Side chains at the interface between a minibinder and Nocardia PspAA

The surface that the binder covered on its target, the PspA-associated protein PspAA from Nocardia (possibly a single domain of it), took in one face of a helix, the first residue of the chain and nearby loops. It offered a hydrophobic patch bordered by acidic side chains and exposed backbone. All structures and effects on binding described here were computed, not measured, and may be mistaken.

Target sequence: MIIRIDGEGRYRVTAREIAELDTLDAQLLDVADTDDDAAFTDILDRMRDTVRRGGAAVPGTEQVADDLVLPSVDTAPSEIRAILQDEGLISGN

Starting binder: SGKKLSKAEIKELRRELRRLARMMRAYFRLIATASSPEAAAEYERQWRETKAEKKRIREILKNN

Structure prediction before any mutation:
Amino acid sequence: MIIRIDGEGRYRVTAREIAELDTLDAQLLDVADTDDDAAFTDILDRMRDTVRRGGAAVPGTEQVADDLVLPSVDTAPSEIRAILQDEGLISGN
Amino acid sequence: SGKKLSKAEIKELRRELRRLARMMRAYFRLIATASSPEAAAEYERQWRETKAEKKRIREILKNN
């Protein structure tokens, strides 16, 4: 599975990262209904860290489609909440 | 487009989007727990197909 972190790069991930992302996406939805931007941002940072640490970097020249996109660190929490649409990042985009 | 969907048709398509989102989460979890690389690849294919169907439905709704 190919995951892009907007503004950074692309990573090939496997079952371990996918399991962690499933858990974190559910937590992201839970805090999205609150005003807690710090917790929301922390969960997103953990999702990016899971991909960075566990994934294999994909060269920018490799012709492979992105399966999933994580928002840039510069994207405002309000914009990311709109992307979630009560479905999460795994199934919402 | 000159074609309009009824309120009932829009509601049905939105219900279908929610069902497909649940299916995508189920396939994502199945990739994570697959017993073989071949099983994981099949679940990944199903996840991509489900995502493509959601996109088709979103395009229909966007044009109405």

The binder laid two helices across this surface. Each mutant was made from the working design, the best so far, and compared with it.

1. Binder Phe28 was swapped to Ile and Lys51 to Arg. Phe28, on the first helix, had nestled among target Met1, Ile18, Leu21, Asp22 and Ile90, while Lys51, on the second, had hydrogen-bonded to the backbone of target Asp67. Per the model, the pair probably impaired recognition severely, and it was dropped. No reliable bound structure emerged. A smaller, branched Ile may have filled the patch poorly, though Arg51 could have shared the blame.

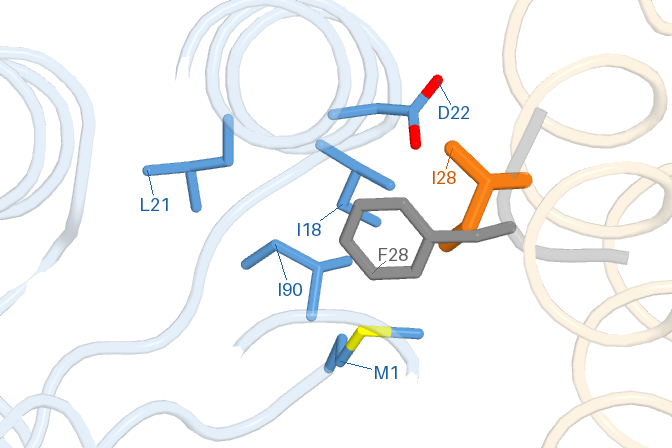
Phe28 to Ile beside target Met1, Ile18, Leu21, Asp22 and Ile90, with the old side chain gray, the new one orange and target residues blue. Dashes in these pictures mark polar contacts in a single prediction; the text counts only contacts that most of the models share.

2. Binder Arg48, on the second helix, went to Phe. The Arg had formed a salt bridge with target Asp67. This swap was likely a major setback and was discarded. The model could not place the binder with confidence. An uncharged ring cannot pair with a carboxylate, which suggested that the salt bridge helped anchor this helix.

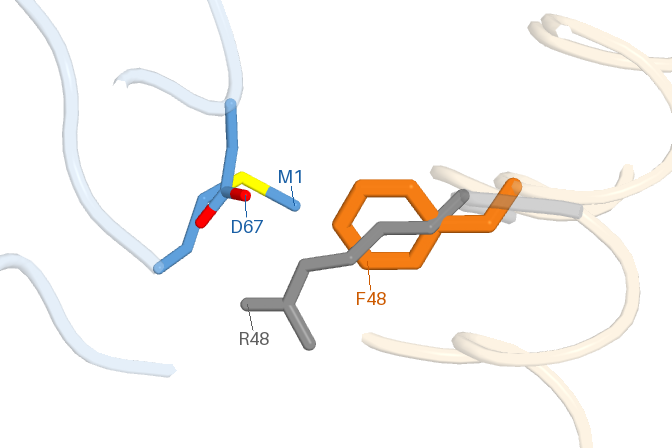
Arg48 to Phe, with target Met1 and Asp67.

3. Binder Phe28 went to Leu and Arg29 to Thr. Phe28 had occupied the hydrophobic patch, and its neighbor had made a salt bridge to target Asp22. Scoring suggested far poorer binding, so the starting binder remained the working design. The binding position was again uncertain. Leu kept the oily character without the broad ring, and Thr was short and neutral, so either loss could have mattered.

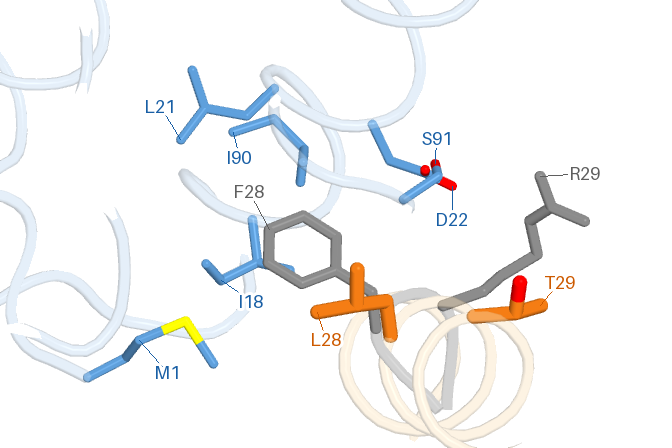
Phe28 to Leu and Arg29 to Thr, with target residues including Ile18, Leu21, Asp22 and Ile90.

4. On the binder's first helix, Arg25 went to Lys and Ala32 to Gly. Arg25 had hydrogen-bonded to target Ser91 and the backbone of Glu87, and Ala32 had rested on target Ile18 and Ala19. The model indicated improved binding, and this mutant became the working design. Lys25 kept the backbone bond and lay against Ser91, while Gly32 only grazed target Ala15, Ile18 and Ala19. Smaller residues may have let the helix settle more comfortably, but the contacts offered no clear explanation.

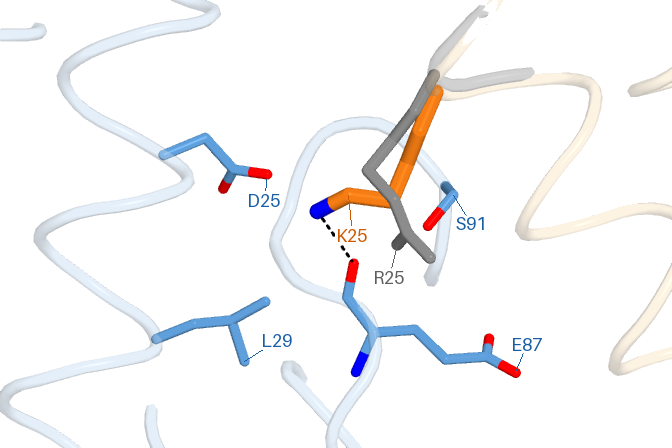
Arg25 to Lys, with target Asp25, Leu29, Glu87 and Ser91.

5. Binder Ala21 went to Thr and Trp47 to Met. Ala21 had sat against target Glu87, and Trp47, on the second helix, against target Met1 and Asp67. With these swaps, the binder was predicted to hold the target much more loosely, and neither was kept. It docked differently, with Thr21 just brushing target Leu68 and Ser91 and Met47 hardly reaching target Met1. Losing the flat ring, or adding bulk at position 21, may have unseated it.

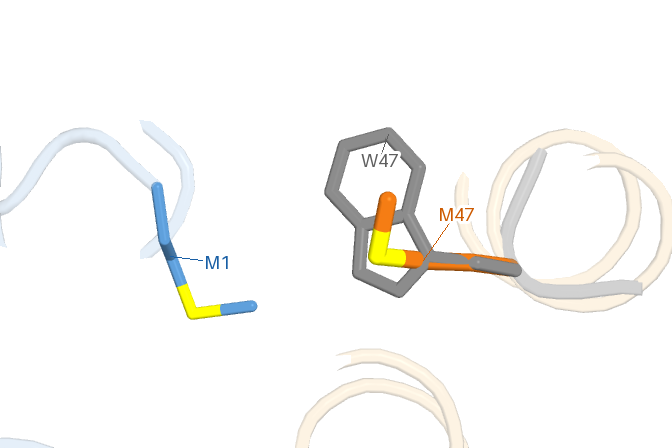
Trp47 to Met near target Met1, with the old binder superimposed on the new pose.

6. Binder Glu44, on the second helix, went to Ile. The Glu had touched target Met1 and hydrogen-bonded to its backbone, with the negative charge of target Asp67 close by. Per the model, the swap probably enhanced recognition, and it joined the working design. Ile44 still leaned on Met1, and binder Trp47 gained a hydrogen bond to the backbone of target Ile90. Relief of charge repulsion, together with a nonpolar partner for methionine, apparently outweighed the bond given up.

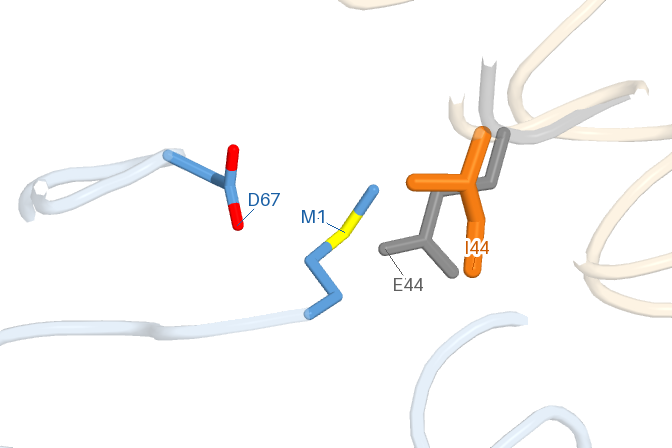
Glu44 to Ile, with target Met1 and Asp67.

7. Binder Gln46, on the second helix, went to Leu. The Gln had made no lasting contact with the target. This was likely a wash and was not carried forward. Leu46 made none either, so its added hydrophobicity presumably found nothing on the target to cover.

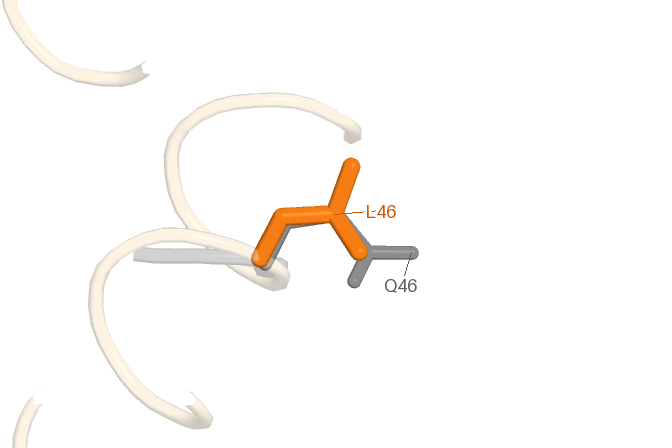
Gln46 to Leu, with no target residue near enough to draw.

8. Binder Lys51, which had hydrogen-bonded to the backbone of target Asp67, went to Ile. Scoring suggested poorer binding, and Lys stayed. Ile51 lay against target Ser91 and Gly92, while binder Phe28 lost touch with target Met1 and Trp47 lost its bond to target Ile90. The new packing seemed a poor trade for a long hydrogen-bond donor beside an acidic loop.

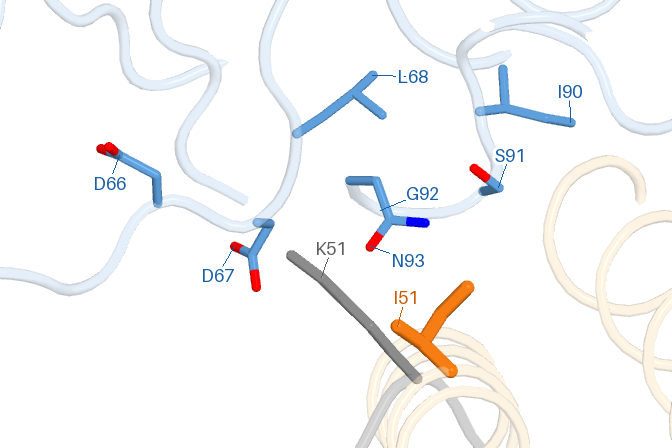
Lys51 to Ile, with target residues including Asp67, Ile90, Ser91 and Gly92.

9. Early in the binder's first helix, Ile10 went to Val and Lys11 to Arg. Neither had engaged the target steadily. The model indicated essentially unaltered binding, and the working design stood. The replacements were chemically conservative and also stayed clear of the target, which probably explained the indifference.

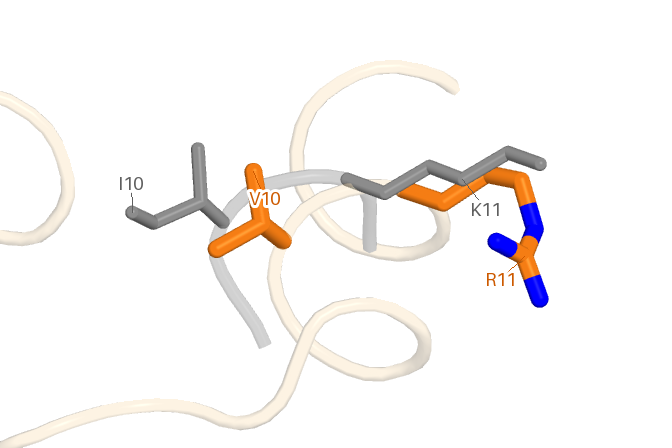
Ile10 to Val and Lys11 to Arg, with no target residue in drawing range.

10. Binder Lys3, in the loop at the start of the chain, went to Gly. It had had no regular partner on the target. The mutant was expected to bind about as before and was set aside. Gly3 found no partner either. A contact between binder Phe28 and target Leu68 disappeared, apparently at little cost.

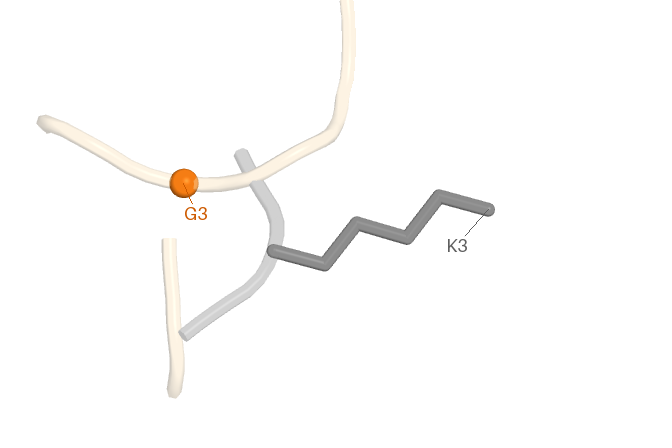
Lys3 to Gly, with the old binder superimposed on the new pose and no target residue close enough to show.

11. Binder Trp47 went to Phe and Lys55 to Ser. Trp47 had lain on target Met1 and Asp67 and bonded to the backbone of Ile90, whereas Lys55 had had no steady contact. Per the model, the pair probably left recognition intact, and it was not adopted. Phe47 kept the packing without the hydrogen bond, and Ser55 stayed out of contact. Binder Lys25 left target Glu87 for a salt bridge with target Asp25, and binder Met24 lost target Ser91. At position 47, an aromatic face seemed to matter more than the indole's hydrogen bond.

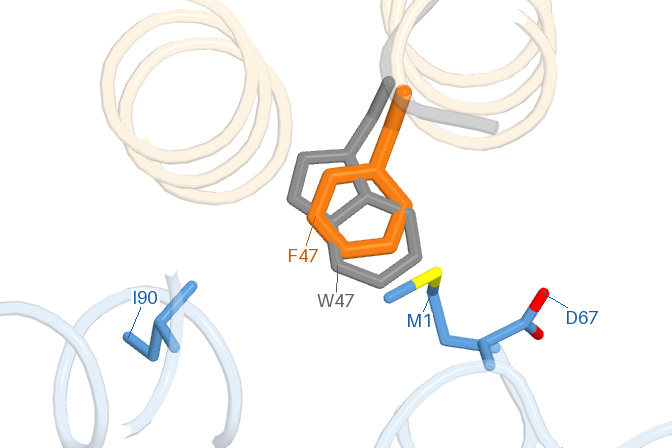
Trp47 to Phe, with target Met1, Asp67 and Ile90.

12. Binder Arg15, Arg22 and Ile31, on the first helix, each went to Ala, and Ala40, on the second, went to Glu. Only Ile31 had consistently touched the target, at Ile18. This mutant was likely an improvement and became the working design. Binder Ala31 still met Ile18, and the other new alanines stayed off the target. Glu40 reached target Thr14 and Ala15, hydrogen-bonding to the latter's backbone. Binder Ile44 gained target Ile18, while Phe28 lost target Leu68. Carboxylates suit the free backbone amides at the start of a helix, where target Ala15 sat, so Glu40 plausibly helped, though no swap was tested alone.

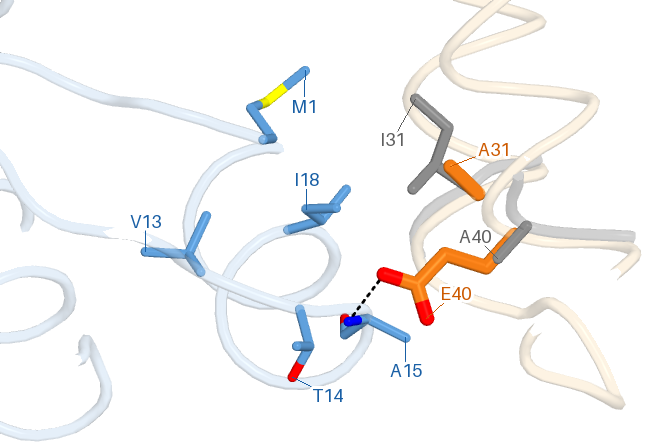
Ile31 to Ala and Ala40 to Glu, with target Met1, Val13, Thr14, Ala15 and Ile18.

13. Binder Met24 went to Val and Ile44 to Tyr. Met24, on the first helix, had touched target Ser91, and Ile44 had spanned target Met1 and Ile18. Scoring suggested much poorer binding, and both swaps were rejected. Val24 touched target Ile90 and Ser91, while Tyr44 kept Met1 but traded Ile18 for a hydrogen bond to target Asp67. Binder Ala21 and Trp47 picked up contacts, and Arg58 lost its bond to the backbone of target Gly92. The new contacts did not account for the decline; Tyr may have been too bulky, or branched Val awkward in the helix.

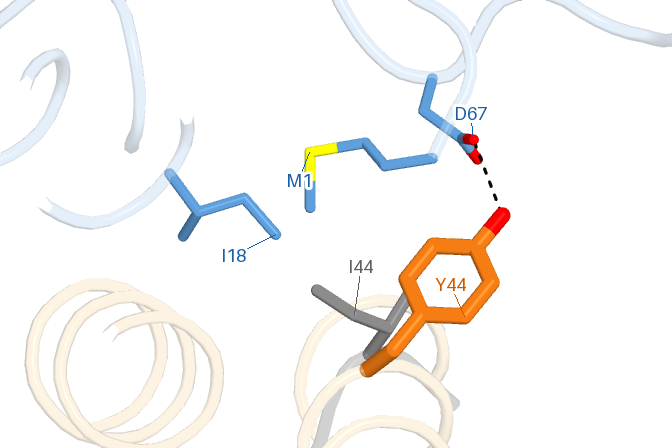
Ile44 to Tyr, with target Met1, Ile18 and Asp67.

14. Binder Lys3 again went to Gly, now with Thr33 to Lys on the first helix. Neither old residue had stayed in touch with the target. The model indicated about the same binding, so the working design was unchanged. The new residues also stayed away. Binder Glu40 gained target Ile18 and Arg58 lost its bond to target Gly92, shifts that seemed minor or offsetting.

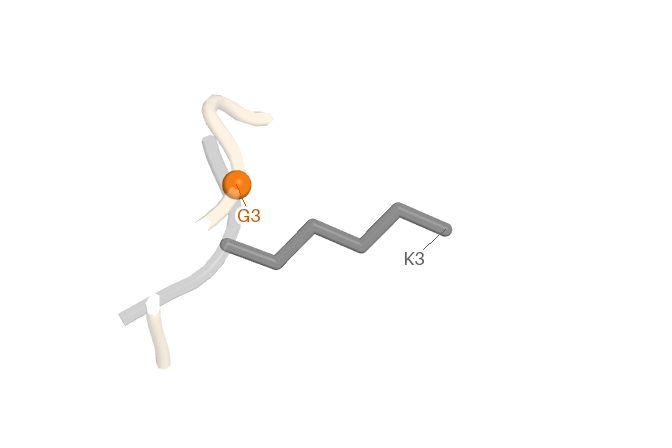
Lys3 to Gly, with the old binder overlaid on the new pose and no target residue nearby to draw.

15. Binder Gly32 went back to Ala, and Lys54, on the second helix, went to His. Gly32 had skimmed target Ala15, Ile18 and Ala19, while Lys54 had made a salt bridge to target Glu87 and a hydrogen bond to the backbone of Ser91. The mutant was predicted to bind far more loosely and was abandoned. Ala32 rested on Ile18 and Ala19, and His54 managed only a hydrogen bond to Glu87. Shorter and mostly neutral, His was the likelier culprit, although Ala32 also undid part of an earlier favorable pair.

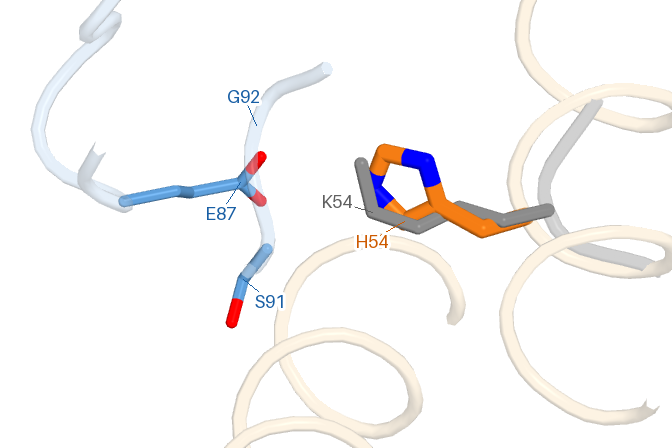
Lys54 to His, with target Glu87, Ser91 and Gly92.

16. On the binder's second helix, Glu42 went to Arg and Arg56 to Lys. Both had lain outside the interface. Per the model, the swaps probably left recognition as it was, and they were not retained. Neither new side chain engaged the target, suggesting that extra positive charge did little without an acidic partner in reach.

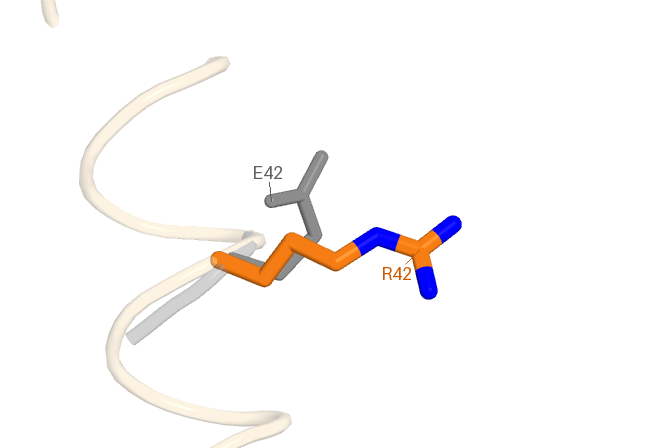
Glu42 to Arg, with no target residue close enough to appear.

17. Binder Phe28 went to Leu, Ala31 to Lys, Glu40 to Ala and Arg48 to Leu. The old residues had met, respectively, the target's hydrophobic patch, Ile18, Thr14 and Ala15, and Asp67. The combination was likely a severe setback and was dropped. No dependable complex was obtained. Blame could not be apportioned, but removing Arg48 had been costly alone, and every mutant lacking Phe28 had fared badly.

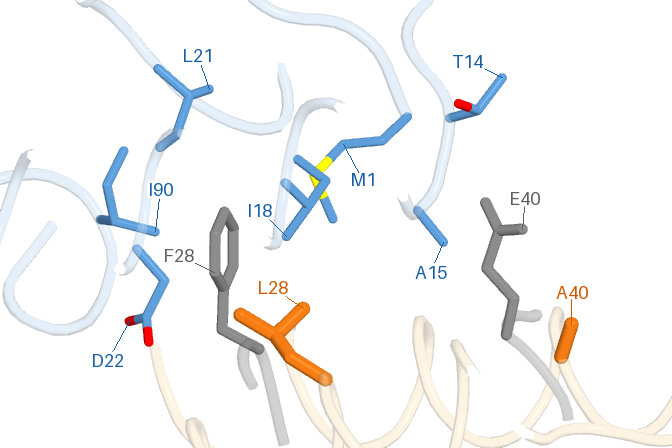
Phe28 to Leu and Glu40 to Ala, with target residues including Thr14, Ala15, Ile18, Leu21 and Ile90.

The best design overall was mutant 12, which carried Arg15 to Ala, Arg22 to Ala, Arg25 to Lys, Ile31 to Ala, Ala32 to Gly, Ala40 to Glu and Glu44 to Ile. It was predicted to bind far better than the starting binder, through a confidently modelled interface.

Final binder: SGKKLSKAEIKELRAELRRLAAMMKAYFRLAGTASSPEAEAEYIRQWRETKAEKKRIREILKNN

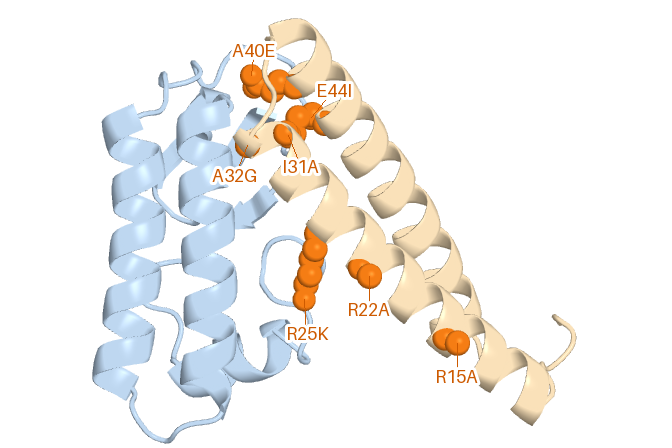
The final complex, with the target pale blue, the binder pale orange and side chains that differ from the start as orange spheres.

The predictions favored a hydrophobic center on the binder: Phe28 on the target patch of Met1, Ile18, Leu21 and Ile90, an aromatic ring at 47, and nonpolar Ile at 44 in place of an acid near target Asp67. Around it they favored long, positive side chains, with binder Arg48 and Lys51 at target Asp67, Lys25, Lys54 and Arg58 toward target Glu87, and Arg29 at target Asp22. Small residues at binder positions 31 and 32 and Glu40 beside target Ala15 belonged to favorable combinations. The clearest thing to avoid was a hydrophobic replacement for Arg48 or Lys51. Aliphatic residues at 28 or 47, Tyr44 and His54 were also disfavored, though each was tested only alongside other swaps. Mutants confined to positions away from the target made little predicted difference.